Q: What is the starting design, and how does it sit on its target?

The target, a response regulator from Hyphomicrobiales, possibly a single domain: MQASILIVEDEWLIAEDYASTLTQAGYYVVGPCPSVDAALAALDQESIDAAVLDIQLHDETSFPVAKRLQSLGIPFAFLSGQGREHLPSELATCSLLPKPVARAALLTVASQLSSDATLQKKRR

The starting nanobody: QVQLVESGGGLVQAGGSLRLSCAASGSISGFNRMGWYRQAPGKQRELVAAIGSNGRTQYADSVKGRFTISRDNAKNTVYLQMNSLKPGDTAVYYCNLKEIVRFRLVDYWGQGTQVTVSS

Predicted structure:
Amino acid sequence: MQASILIVEDEWLIAEDYASTLTQAGYYVVGPCPSVDAALAALDQESIDAAVLDIQLHDETSFPVAKRLQSLGIPFAFLSGQGREHLPSELATCSLLPKPVARAALLTVASQLSSDATLQKKRR
Amino acid sequence: QVQLVESGGGLVQAGGSLRLSCAASGSISGFNRMGWYRQAPGKQRELVAAIGSNGRTQYADSVKGRFTISRDNAKNTVYLQMNSLKPGDTAVYYCNLKEIVRFRLVDYWGQGTQVTVSS
């Protein structure tokens, strides 16, 4: 079963690097989505098992996407150049991977998120 | 369907200049990356330069300071100004467009244009 991972990132080179890393490891990649609106549309139209979100997009944060993922029970991780103290209180315990993100670190977090997605589907 | 039409290749003496153009026909998303790759005989295709829809650029180390990429978003056209050309720049140059279609990353490639730099 191929896990489907949403990527939210507005820098093309970074987004492409994440997408190629996950695709080469056997994941189905949704996106990359460069905006909150594109990411929310993907959540409405695609089957998504997990997500990785850059916190800062061009002129907005990805927090609305994170809140939607929480409400849907879809596991995700933030990618951030800043620490966890900059997260809103309702997102303060979310998984966070510090930038710069190495390929190995991305693969590790994707594996953890895919495992969490499988466990959540079993509880349902 | 997007098609890429390249122009500007040819034969030039070392130290000379060429300007490559690539126009994308069709509708493309506002989040995209256009660029140039090259392939010399017996070598792998390599990135030369790329430019995102937001104007950010990337260059191979071997061309920094000599090549300049630019784009005209209104015409969906990317340009590569190649100065101080060396015989080692001889290759087929391919235009590339990367964009997101139906939430998937899609690559488009041109047919290639030959650049030959004589000593």

A: Every structure and binding outcome here is computed, not measured. With each chain numbered sequentially, the binder's Phe31, Arg33, Lys98, Ile100 and Leu105 surround the target's helical Trp12. Arg33 and Lys98 form salt bridges with target Glu16, and Arg56 with target Glu11. In CDR3, Phe103 rests against target Val30, Ala41, Ala42, Gln45 and Glu46, and makes a backbone hydrogen bond with target Gly31.

Q: What happens with the binder mutations Asn32 to Met, Lys98 to Phe and Ile100 to Tyr?

A: All three original residues meet target Trp12, Asn32 only faintly. The mutant is predicted to impair binding severely, with no reliable pose. Two new rings may crowd the tryptophan.

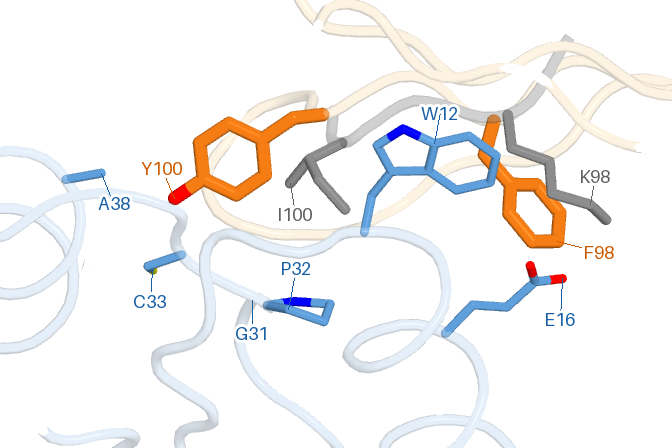
Ile100 to Tyr and Lys98 to Phe near Trp12 and Glu16, with old side chains gray, new ones orange and target residues blue. Throughout, dashed lines are the polar contacts of just the one model drawn; the discussion ignores those that don't recur across predictions.

Q: And Arg56 to Glu, Gln58 to Asn and Phe103 to Ser?

A: In CDR2, Arg56 pairs with target Glu11 and Gln58 touches target Leu13; Phe103 covers the Ala42 patch. Binding is predicted to be greatly impaired, and placement becomes uncertain. Charge repulsion and a lost ring are both plausible causes.

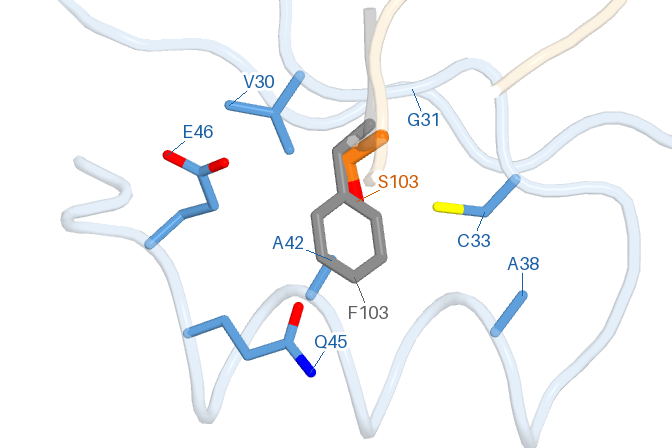
Phe103 to Ser beside target Val30, Ala42 and Glu46.

Q: What about Arg33 to Ile, Lys98 to Ser and Phe103 to Leu?

A: These replace both partners of target Glu16 and the ring by target Ala42. They are predicted to impair binding sharply. No dependable pose emerges, and the effects cannot be separated.

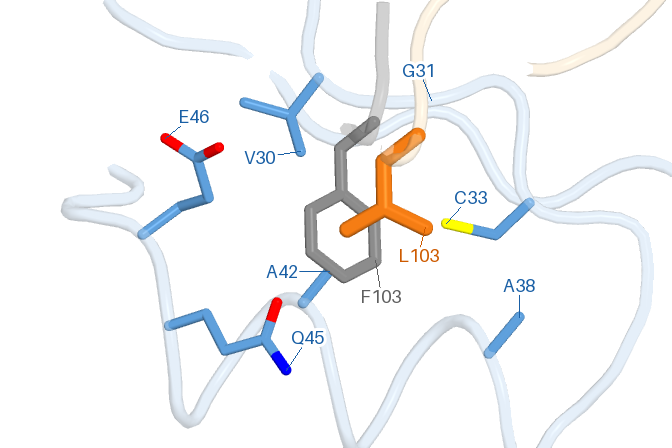
Phe103 to Leu beside target Gly31, Ala42 and Gln45.

Q: Phe31 to Gly, Arg33 to Gln and Arg56 to Gly?

A: Phe31 lies against target Asp10, Trp12 and Pro34, while the arginines pair with target glutamates. This is predicted to impair binding. Gly31 of the binder merely grazes Trp12, Gln33 keeps only Trp12, and Gly56 has no lasting contact, so lost packing and salt bridges probably contribute.

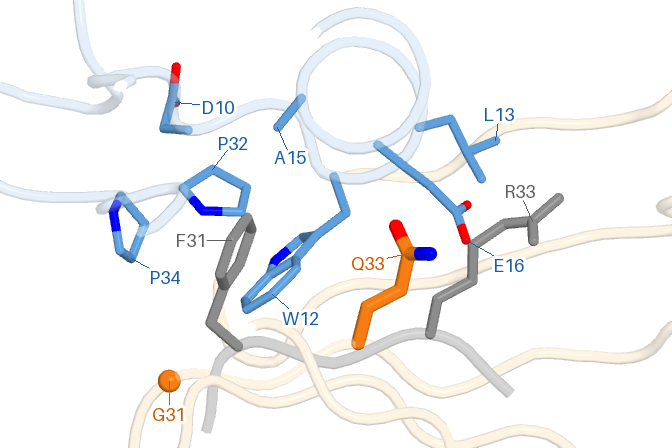
Phe31 to Gly and Arg33 to Gln near target Trp12 and Glu16.

Q: How do Lys98 to Tyr, Arg104 to Gly and Leu105 to Phe fare?

A: Lys98 and Leu105 touch target Trp12 and Glu16. Arg104 leans on target Tyr28 and hydrogen-bonds to the Val29 backbone. Binding is predicted to be heavily impaired, without a trustworthy pose. Added bulk or a floppier CDR3 could be responsible.

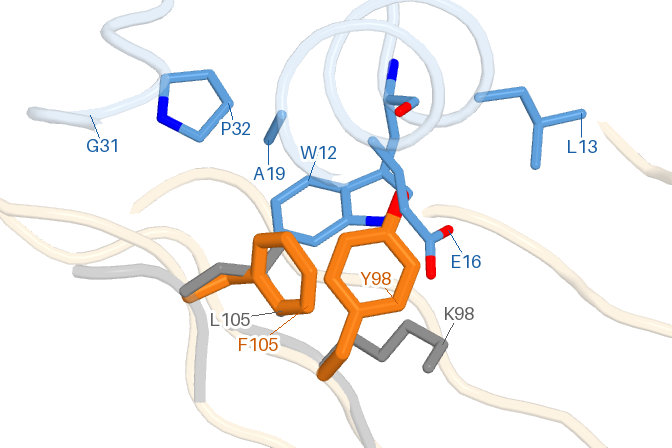
Leu105 to Phe and Lys98 to Tyr, laid onto the earlier pose, near target Trp12 and Glu16.

Q: Phe31 to Met with Ile100 to Thr?

A: Both originals flank target Trp12. The pair is predicted to impair binding badly, leaving the pose unresolved. The tryptophan may need more hydrophobic cover than these give.

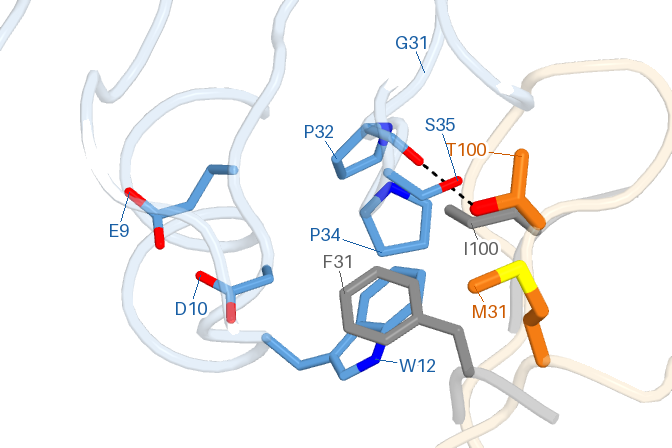
Phe31 to Met and Ile100 to Thr around target Trp12 and Pro34.

Q: What of Phe31 to Tyr, Asn54 to Asp and Arg56 to Lys?

A: Phe31 meets target Asp10, Trp12 and Pro34; Asn54 brushes target Glu11, Arg56's partner. This mutant is predicted to improve binding and becomes the running best. Tyr31 retains the packing, adds target Pro32 and hydrogen-bonds to the target's Glu9 backbone. Lys56 preserves the salt bridge, though Asp54 puts a like charge near Glu11. The tyrosine hydroxyl is a plausible but unisolated source of the gain.

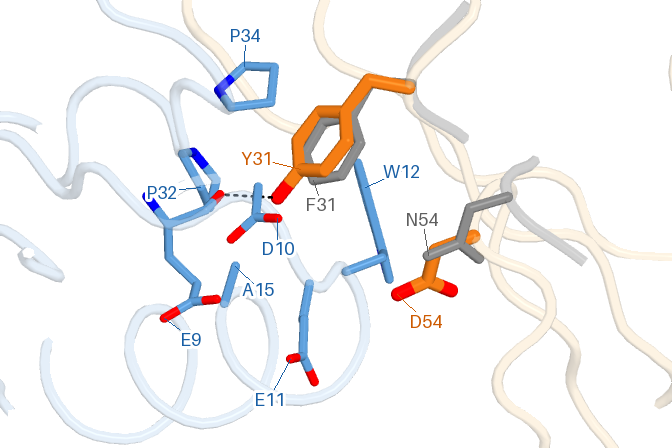
Phe31 to Tyr and Asn54 to Asp near target Glu9, Glu11 and Trp12.

Q: On that background, Lys98 to Arg, Ile100 to Phe and Phe103 to Tyr?

A: Lys98 pairs with target Glu16, Ile100 now touches target Trp12 and Pro32, and Phe103 covers the Ala42 patch. Predicted binding is essentially unchanged, so the running best stands. Arg98 keeps the salt bridge, Phe100 adds target Ala19, and Tyr103 hydrogen-bonds to target Glu46 but loses the alanines and the backbone bond. Gains and losses may cancel.

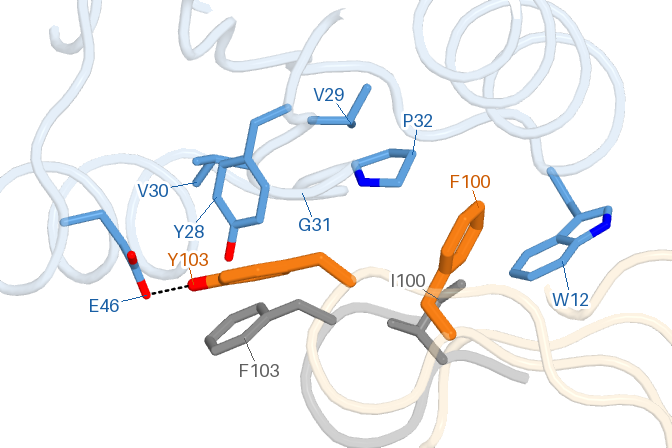
Phe103 to Tyr and Ile100 to Phe near target Trp12 and Glu46, with the old binder laid onto the new pose.

Q: Asn32 to Tyr and Arg33 to Gly?

A: Asn32 skims target Trp12, while Arg33 contacts target Trp12, Leu13 and Glu16. The change is predicted to impair binding greatly. Tyr32 settles against Trp12, but Gly33 hardly reaches it, and the new ring apparently cannot replace the arginine's packing and salt bridge.

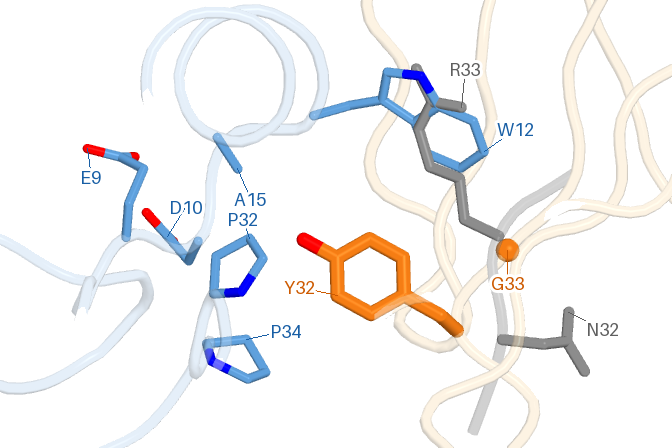
Arg33 to Gly and Asn32 to Tyr near target Trp12, with the old binder laid onto the new pose.

Q: Asn32 to Gly, Arg33 to Lys and Phe103 to Ser?

A: Asn32 and Arg33 face target Trp12, and Phe103 the Ala42 patch. Binding is predicted to be severely impaired, with no settled pose. Keeping the charge at 33 is not enough here, perhaps because the ring at 103 is gone.

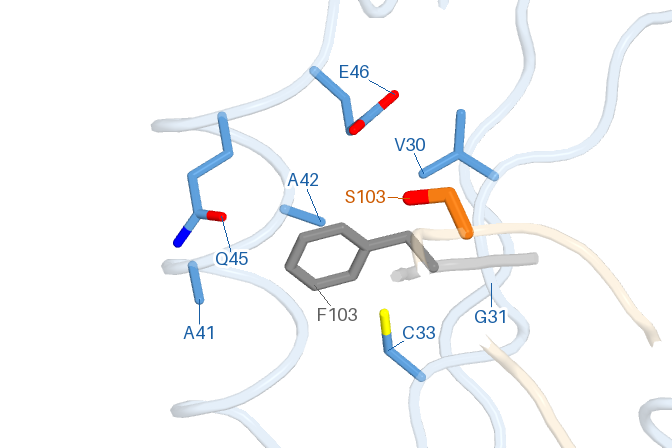
Phe103 to Ser, laid onto the earlier pose, beside target Ala41, Ala42 and Gln45.

Q: How about Tyr31 to Phe, Lys98 to Asp and Ile100 to Met?

A: Tyr31 bonds to target Glu9, Lys98 pairs with target Glu16, and Ile100 touches target Trp12 and Pro32. These mutations are predicted to impair binding strongly. Phe31 loses the hydrogen bond, Met100 shifts to target Gly31, and Asp98 probably repels Glu16.

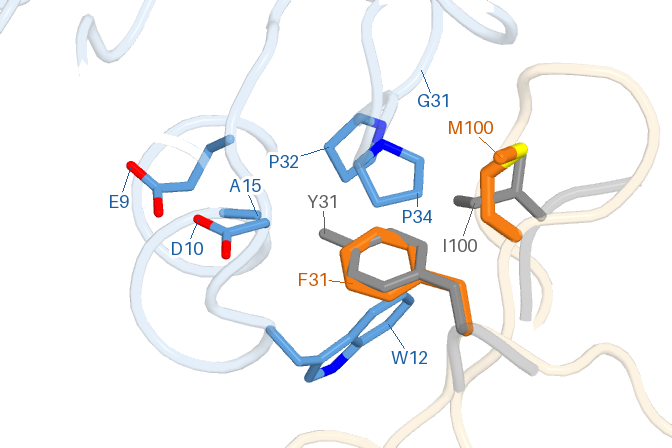
Tyr31 to Phe and Ile100 to Met near target Glu9, Trp12 and Gly31.

Q: Tyr31 to Phe, Asn32 to Glu and Glu99 to Lys?

A: Tyr31 holds the target's Glu9 backbone; the other two scarcely meet target Trp12. The mutant is predicted to impair binding. Glu32 gains a backbone hydrogen bond to Trp12 and Lys99 stays peripheral, but the Glu9 bond and Ile100's contact with target Pro32 disappear, which may explain the decline.

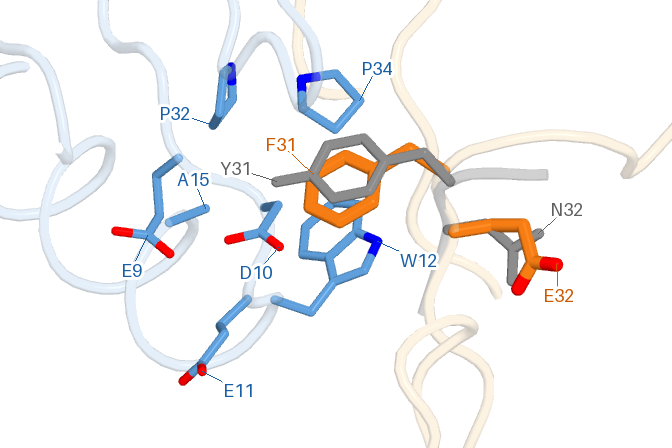
Tyr31 to Phe and Asn32 to Glu near target Glu9 and Trp12.

Q: Asp54 to Asn, Thr57 to Phe and Ile100 to Met?

A: Asp54 sits near target Glu11, Thr57 grazes target Leu13, and Ile100 meets target Trp12 and Pro32. Binding is predicted to be greatly impaired. Asn54 and Phe57 find no stable partner, Met100 leaves Trp12, and Tyr31 loses its Glu9 bond. The binder seems to shift, outweighing any relief of repulsion.

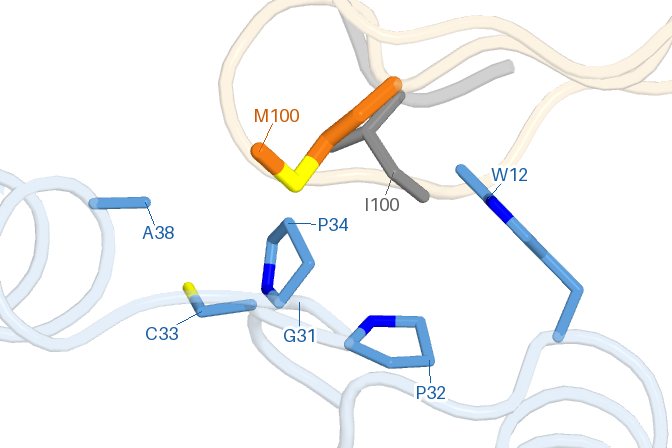
Ile100 to Met near target Trp12, Gly31 and Pro32.

Q: Lys98 to Met with Ile100 to Met?

A: Both originals touch target Trp12, and Lys98 pairs with target Glu16. The two are predicted to impair binding. Met98 keeps the packing without the salt bridge, while Met100 moves to target Gly31 and Cys33. Methionine at 100 again abandons Trp12, a likely cost.

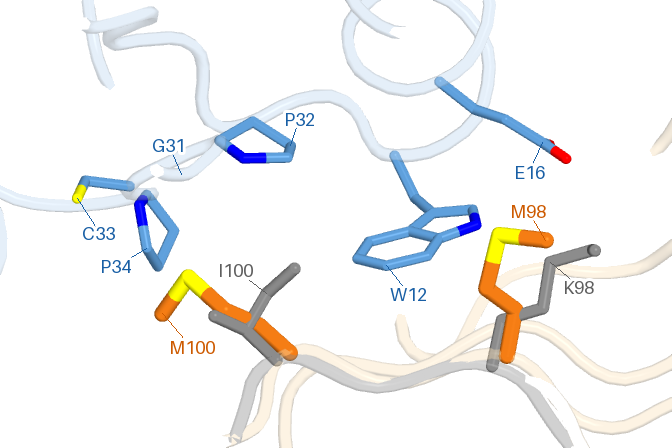
Ile100 to Met and Lys98 to Met near target Trp12, Glu16 and Cys33.

Q: Tyr31 to Val, Phe103 to Leu and Leu105 to His?

A: Tyr31 and Leu105 contact target Trp12, and Phe103 the Ala42 patch. This is predicted to impair binding drastically, with no credible pose. Smaller aliphatic side chains probably cannot cover what the two rings did.

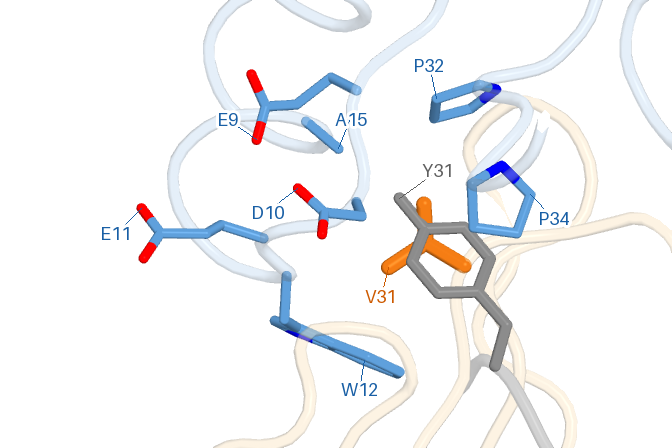
Tyr31 to Val near target Asp10, Trp12 and Pro34.

Q: And Lys98 to Gly with Leu105 to Ile?

A: Both lie against target Trp12, with Lys98 also bridging to target Glu16. The mutant is predicted to improve binding and becomes the running best. Gly98 barely reaches Trp12, while Ile105 spans target Trp12, Glu16 and Pro32. Glycine may make room for the isoleucine, though neither is tested alone. Evidently the lysine's salt bridge is dispensable here, even with the binder's Asp107 now near Glu16.

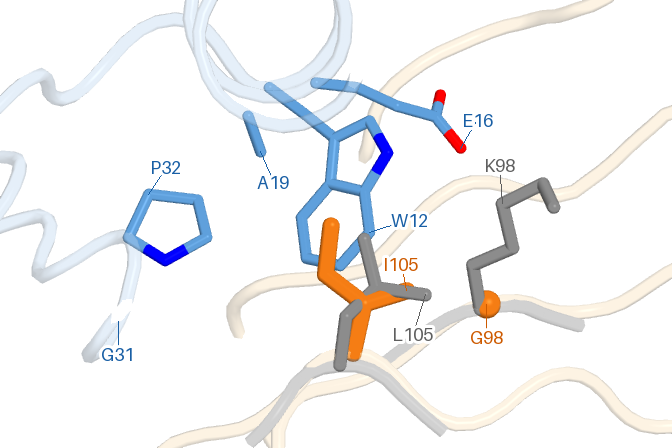
Leu105 to Ile and Lys98 to Gly near target Trp12, Glu16 and Pro32.

Q: Which design is best overall?

A: That last mutant, which carries Tyr31, Asp54, Lys56, Gly98 and Ile105. It is predicted to bind far better than the start, with a confidently modelled interface.

Its sequence: QVQLVESGGGLVQAGGSLRLSCAASGSISGYNRMGWYRQAPGKQRELVAAIGSDGKTQYADSVKGRFTISRDNAKNTVYLQMNSLKPGDTAVYYCNLGEIVRFRIVDYWGQGTQVTVSS

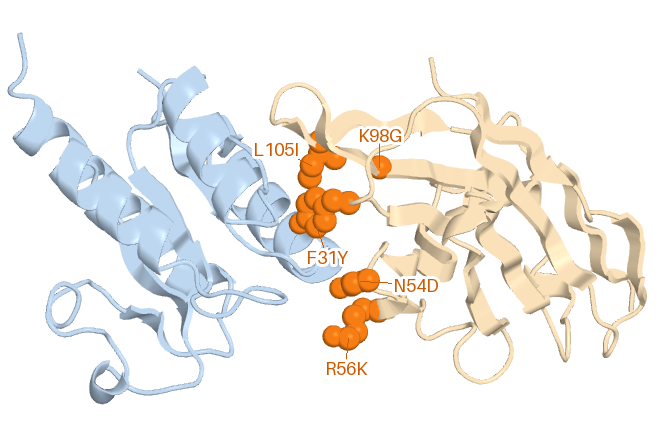
The whole final complex, target pale blue and binder pale orange, with side chains that differ from the start as orange spheres.

Q: What does this target want from a binder?

A: The predictions favor close packing around target Trp12: tyrosine at binder position 31, which also reaches the target's Glu9 backbone, isoleucine or possibly phenylalanine at 100, and isoleucine at 105 paired with glycine at 98. They favor Arg33 opposite target Glu16, a positive side chain at 56 opposite target Glu11, and an aromatic ring at 103 by target Gly31 and Glu46.

They disfavor replacing Arg33, removing the rings at 31 or 103, methionine at 100, and acidic residues at 56 or 98, although like charges are tolerated at 54 and 107. Since every mutant combines mutations, each single-position preference remains an inference.